# Nanobody mutations at an aromatic surface of a plant AB hydrolase

## The target surface

The nanobody covered a patch of loops and helices on an AB hydrolase-1 domain-containing protein from Mesangiospermae, a group of flowering plants. Aromatic side chains lay at the centre of the patch, with prolines, serines and exposed backbone around them. All structures and effects on binding described here were computed, and none was measured.

Target sequence, possibly a single domain of the protein: MVKRKDLATAMNARIVGSGKETIVLAHGFGGDQSVWDKVLPDLAACHRVLLFDWCFSGAVKDPTLYDPVRYSSYDAFVEDLISILDEMKLTSTVFVGHSMSGMIGCIASVRRPDLFGRLVLVGPSPR

Starting nanobody: QVQLVESGGGLVQPGRSLRLSCAASGYTLEFGFLAWYRQAPGKQRELVASITPSGRTYYADSVKGRFTISRDNGKNTVYLQMNSLKPEDTAVYYCNVMLENYWGQGTQVTVSS

The two are predicted to dock like this:
């Protein structure tokens, strides 16, 4: 596994709220973490909530994080997700994946079952 | 079923321009990672240009400054504007959705005097 330094910071990862259970909100391929704005207050009232932006998002300021050769498969996205969870020392999370991020969560949970307690898949794929 | 159909190829003289189009059905290009690849005879297929869902673009060094990838979400179509064409740009050009195994049939571009 290749680790990239300070990936959580580079992908705008933030935790809001408190609680023993951590909910991870992963936006779809057409947006950024702001897609969760309407639900975040309710979730954060009772849970720790991790948000982040995928490396390709317009909200990520460092354009060198996205390499189209590396990101030609889901594997690179899975590696990034796992790296953020490891960096922030999170385990047994509730992963909420919008659209194509649901596929990333499914692959990641097979690879690292210790990091995921439940998966919640939201919205259709672009197919 | 997903179909990607390229058009706009042809025979042109060096220094001229072409615009390739790739129209999709069965897949919404707005949310895709879209690419143009090319393959010349006897060579490996190479990435020419790509565009992310957020609109960030990448170009191979050999085409940078001459080619422009763009997307029209209303027409569900991705384009490759190719300016200042050179004989070494001669290839079959393929449209691709990068995270999926969706490829067009290809369109031939030939640059020759």

Residues are numbered sequentially along each chain, without an antibody numbering scheme, and all mutations were made in the nanobody.

In the starting model, F33 of the nanobody's CDR1 lay against target F29, F56, Y66 and F77. CDR2 hydrogen-bonded to the backbone of the target loop from F56 to V60, while CDR3 covered the stretch from S72 to F77. Each new design was built on the best design so far and compared with it.

## CDR1 and CDR2 beside the aromatic patch

E30R, in CDR1, was predicted to be neutral. Neither the glutamate nor the arginine made a lasting contact with the target, which probably explains why reversing the charge mattered so little. The starting design was retained.

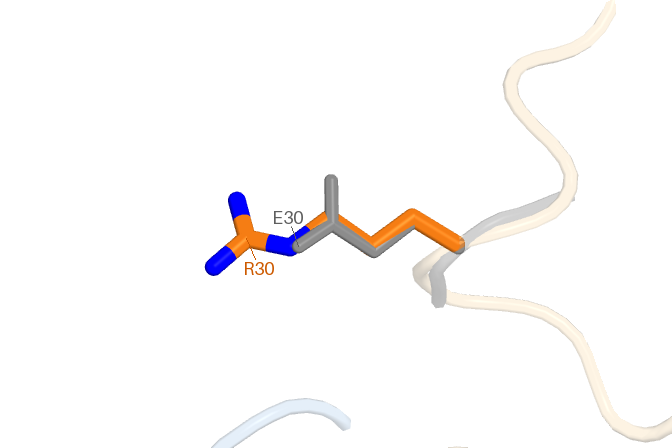
Position 30 with E30R, the old side chain in gray and the new in orange; target residues, blue in the close-ups, are too distant to appear here. Throughout, dashed lines are the polar contacts of just the one model drawn; the description keeps to bonds found in a majority of the models.

The combination of E30R, F31M and T52V was predicted to boost binding. R30 again stayed clear of the target. At CDR1 position 31, the phenylalanine had rested on target P126, whereas the methionine lay against target G30. In CDR2, V52 kept the threonine's contacts with target F56 and Y66, while nanobody M98 lost its contact with target P68.

Valine has nearly the shape of threonine, with a methyl in place of the hydroxyl, and may be better suited to aromatic neighbours. Since E30R alone had been neutral, the gain probably involved F31M, T52V or both. This became the best design so far, and all three mutations were carried forward.

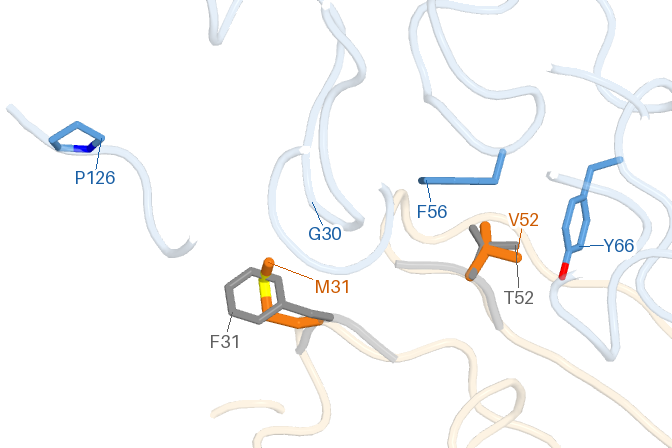
T52V and F31M, with target G30, F56, Y66 and P126.

## The hydrophobic centre

In CDR3, L99F was predicted to diminish binding. The leucine had touched target F29, S73, Y74 and F77. The phenylalanine kept S73, Y74 and F77 and reached Y71 and S72, but lost F29. The broad, rigid ring may have fitted this site less well than a branched aliphatic chain, even though it met new neighbours. L99 was kept.

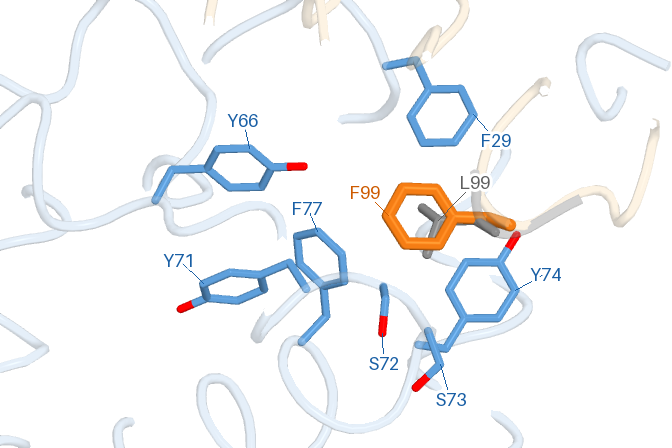
L99F among target F29, Y66, Y71, S72, S73, Y74 and F77.

P53V, in CDR2, was predicted to be deleterious. The valine preserved the proline's contact with target F29 and added target G30, but the surrounding interface loosened. Nanobody M31 lost target G30, F33 lost target F77, and V52 lost target F56. Proline restrains the backbone, so its replacement may have altered the loop shape that positioned these neighbours. The mutation was discarded.

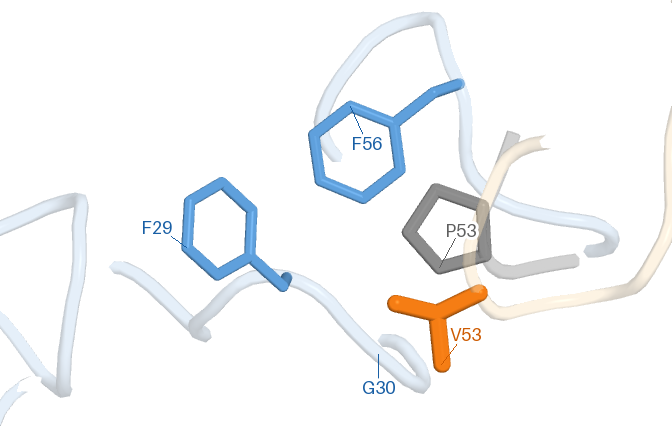
P53V beside target F29, G30 and F56.

For F33I, in CDR1, the prediction was a large loss of binding. The phenylalanine had bridged target F29, F56, Y66 and F77, and with isoleucine the nanobody could not be placed reliably on the target. Hydrophobicity alone thus seemed insufficient. A shorter, branched side chain probably could not span the aromatic cluster as the flat ring had, and F33 remained.

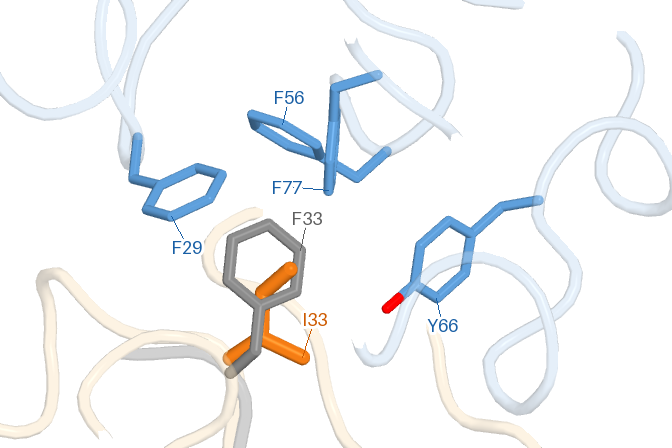
F33I with target F29, F56, Y66 and F77.

P53L was predicted to be strongly deleterious. Where proline had rested on target F29, leucine gave no dependable model of the complex, so its contacts could not be assessed. Leucine both removes the backbone restraint and adds bulk, which might explain why it fared worse than valine. It was not adopted.

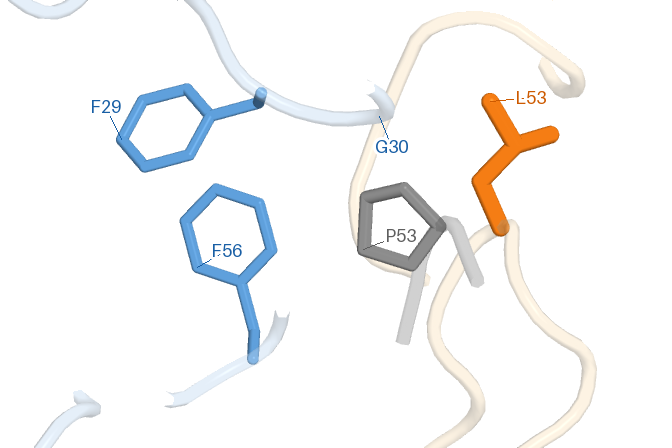
P53L near target F29, G30 and F56.

Together, M31D, P53V and M98T were predicted to diminish binding. D31 only grazed target F29, in place of the methionine's contact with target G30. V53 again touched target F29 and G30, and T98 in CDR3 kept the contact with target S72. Elsewhere, nanobody F33 lost target F77, while S54 and Y58 lost their hydrogen bonds to the backbone of target F56 and P63, respectively.

The loss at F77 repeated what P53V had done alone, making that mutation a likely contributor. The effects of the other two could not be read from this design, and the best design so far was unchanged.

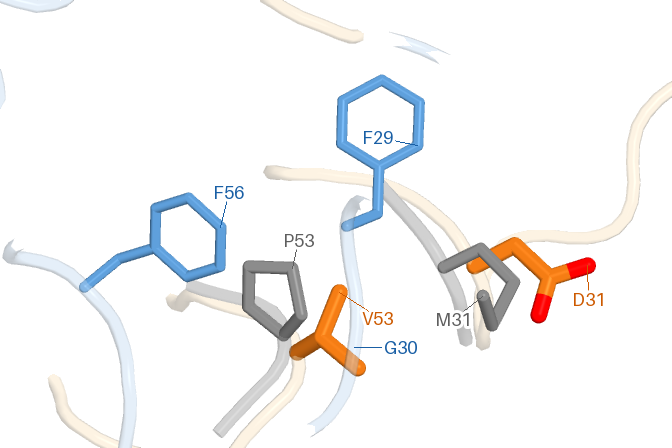
P53V and M31D, with target F29, G30 and F56.

## The CDR2 rim and the adjoining centre

The CDR2 mutation Y58N was predicted to be deleterious. The tyrosine had lain against target Y66 and P68 while hydrogen-bonding to the backbone of target P63. Asparagine retained only P68, and nanobody M31 also lost target G30. Although asparagine can form hydrogen bonds, it probably lacked both the reach to meet P63 and the surface to cover Y66. Y58 was retained.

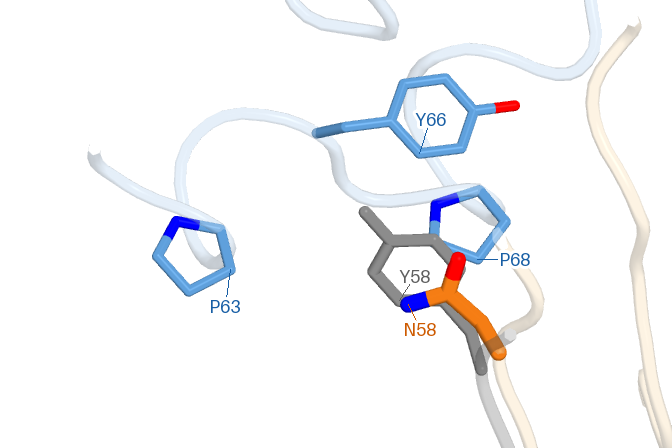
Y58N with target P63, Y66 and P68.

A design carrying F33Y, P53L and L99R was predicted to diminish binding sharply. The original residues had all touched target F29, with F33 and L99 also sharing target F77, and the variant yielded no trustworthy binding arrangement. It brought a hydroxyl and a positive charge to a largely nonpolar site, which may have been costly. However, P53L alone had already produced a comparable loss, so no separate effect could be assigned to F33Y or L99R. None of these mutations was kept.

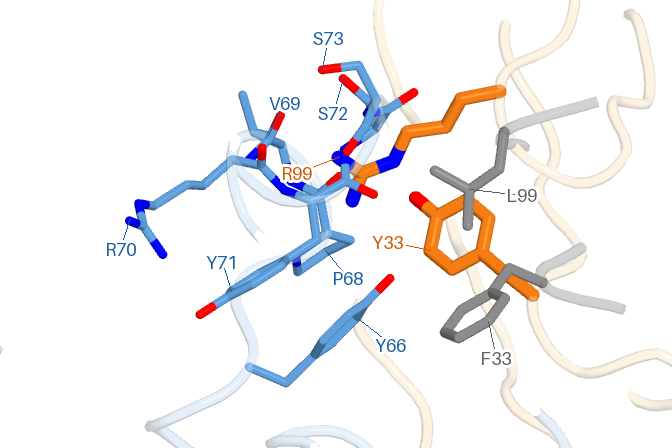
L99R and F33Y in the variant laid onto the earlier design's pose, with target Y66, P68, V69, R70, Y71, S72 and S73.

R56Y, also in CDR2, was predicted to be highly deleterious. The arginine had hydrogen-bonded to the backbone of target V60 and lain against target P63. With tyrosine, the position of the nanobody on the target was uncertain. Arginine's long, flexible chain ends in hydrogen-bond donors well suited to exposed backbone carbonyls, an arrangement that a stiff phenol ring probably could not reproduce. R56 stayed in place.

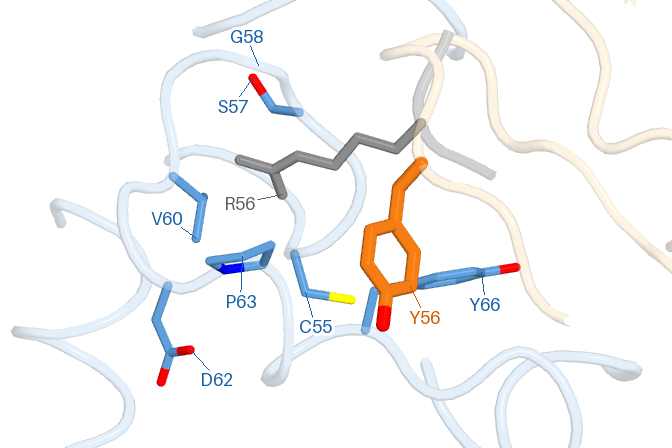
R56Y with target C55, S57, G58, V60, D62, P63 and Y66.

## CDR1 and its neighbours across the interface

The pair M31D and M98T was predicted to be beneficial. D31 settled against target F29, whereas the methionine had touched target G30, and T98 maintained the contact with target S72. Nanobody F33 additionally reached target M100, and Y58 now rested against target P63. Replacing the long methionines with shorter polar residues may have let the nanobody sit more closely, although their individual contributions were not separated.

This design differed from the earlier M31D, P53V and M98T variant only in retaining P53, so the comparison attributed that variant's deficit to the valine. It became the best design so far.

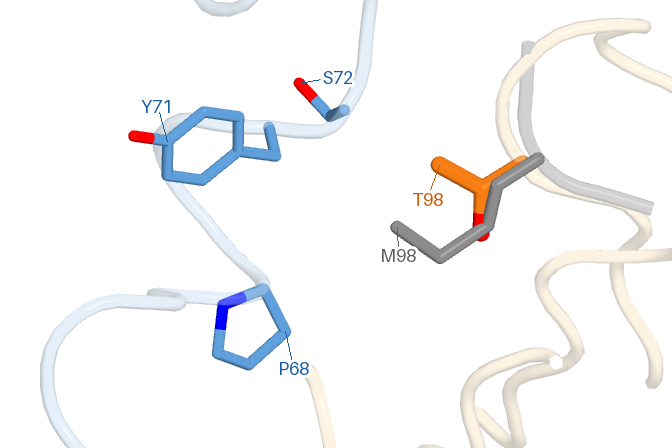
M98T beside target P68, Y71 and S72.

L29I, in CDR1, was predicted to leave binding essentially unchanged. Neither isomer made a persistent contact with the target, consistent with a conservative exchange away from the interface. Nanobody Y58 no longer rested against target P63, but this had little apparent cost. L29 was kept.

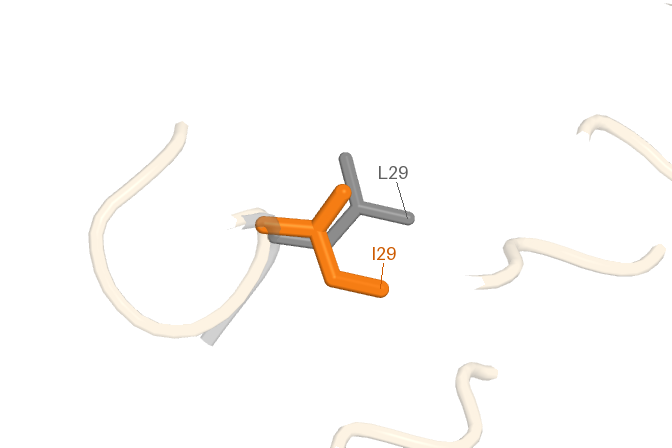
L29I, with no target residue near enough to be drawn.

Combining D31S with V52I was predicted to diminish binding greatly. S31 made only a marginal contact with target F29, while I52 still touched target F56 and Y66. Nanobody F33 lost target F77 and M100, and P53 lost target F29, although L99 gained a contact with that residue. The extra carbon of isoleucine may have pushed the centre of the interface apart, or serine may have given less support than aspartate. The design did not distinguish these possibilities and was set aside.

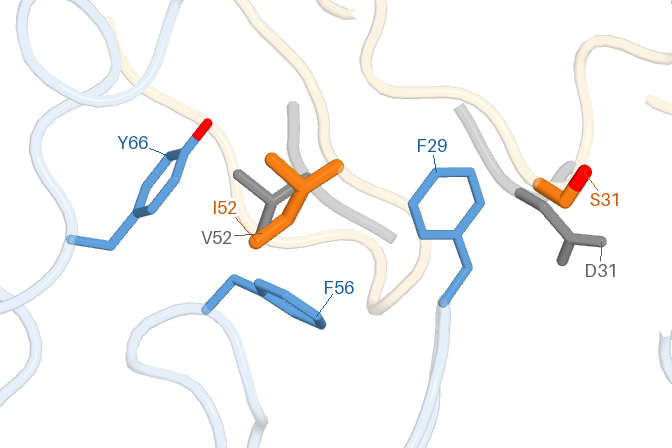
V52I and D31S, with target F29, F56 and Y66.

T28D, in CDR1, was predicted to boost binding. The threonine had no stable target contact, and the aspartate only brushed target R127. Attraction between the new negative charge and the arginine was a plausible cause, but so faint a contact did not establish a salt bridge or fully explain the gain. The mutation was incorporated into the best design so far.

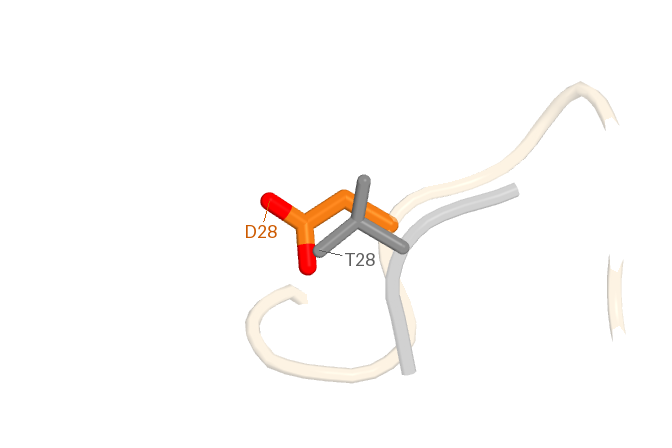
T28D, with no target residue within drawing distance.

G26Y together with P53S was predicted to be strongly deleterious. CDR1 position 26 made no lasting target contact as either glycine or tyrosine. S53 formed a hydrogen bond to the backbone of target G30 but gave up the proline's contacts with target F29 and F56. Nanobody D31 also lost target F29, while L99 gained it.

The result agreed with the other replacements of P53, suggesting that a new hydrogen bond could not make up for the proline's shape and rigidity. Removing the flexible glycine could also have disturbed CDR1, so the loss was not attributable to P53S alone. Both mutations were dropped.

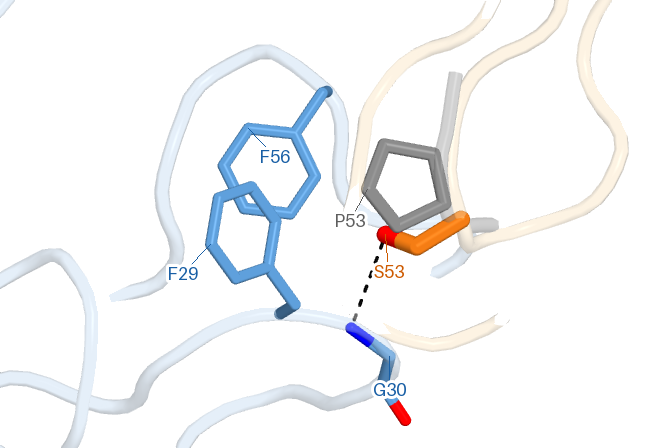
P53S with target F29, G30 and F56.

With F33Y and the CDR3 mutation Y102E, binding was predicted to diminish severely. F33 had contacted target F29, F56, Y66, F77 and M100. Y102, which hydrogen-bonded to target R127 in the starting model, no longer had a regular target partner. The variant could not be positioned with confidence. An added hydroxyl in the crowded nonpolar centre seemed the likelier cause, but F33Y was never tested alone and an effect of Y102E remained possible. Neither was carried forward.

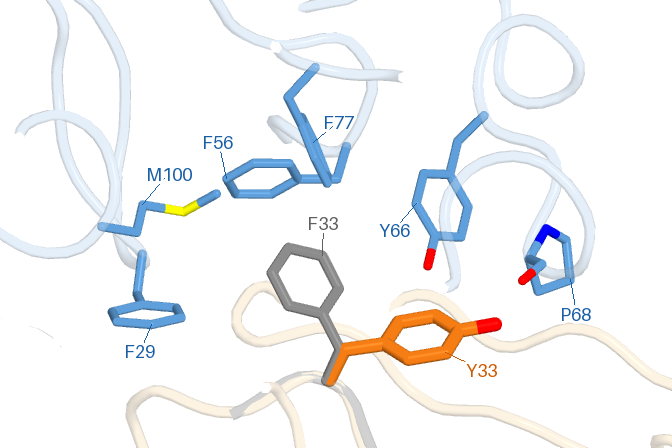
F33Y in the variant laid onto the earlier design's pose, with target F29, F56, Y66, P68, F77 and M100.

## The interface as a whole

The best design overall was the one obtained with T28D. It differed from the start by T28D, E30R, F31D, T52V and M98T and was predicted to bind far better, although its modelled interface was only moderately confident.

Final nanobody: QVQLVESGGGLVQPGRSLRLSCAASGYDLRDGFLAWYRQAPGKQRELVASIVPSGRTYYADSVKGRFTISRDNGKNTVYLQMNSLKPEDTAVYYCNVTLENYWGQGTQVTVSS

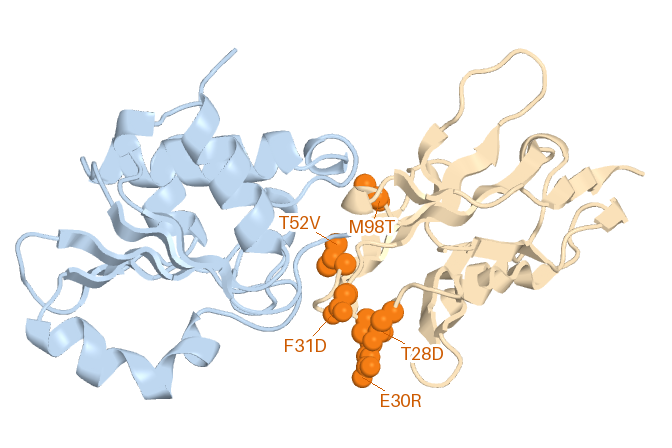
The final complex, with the target in pale blue, the nanobody in pale orange and side chains that differ from the start as orange spheres.

The predictions favored a closely fitted nonpolar centre. This meant phenylalanine at nanobody position 33 against target F29, F56, Y66, F77 and M100, a compact valine at 52, proline at 53 and an aliphatic leucine at 99. Around it, they favored an arginine at 56 able to reach the target backbone and a tyrosine at 58 combining a hydrogen bond with ring contacts. Nanobody L47, S54 and E100 also contributed to the modelled interface but were not varied.

At the edges, the predictions favored the short polar pair D31 and T98, along with an acidic residue at 28 near target R127. Positions 29 and 30 tolerated the mutations tried. The changes to avoid were replacing P53 or F33, enlarging L99 to an aromatic ring, and giving up the backbone hydrogen bonds of R56 and Y58. Extra bulk at 52 was also suspect, though it was tested only in combination.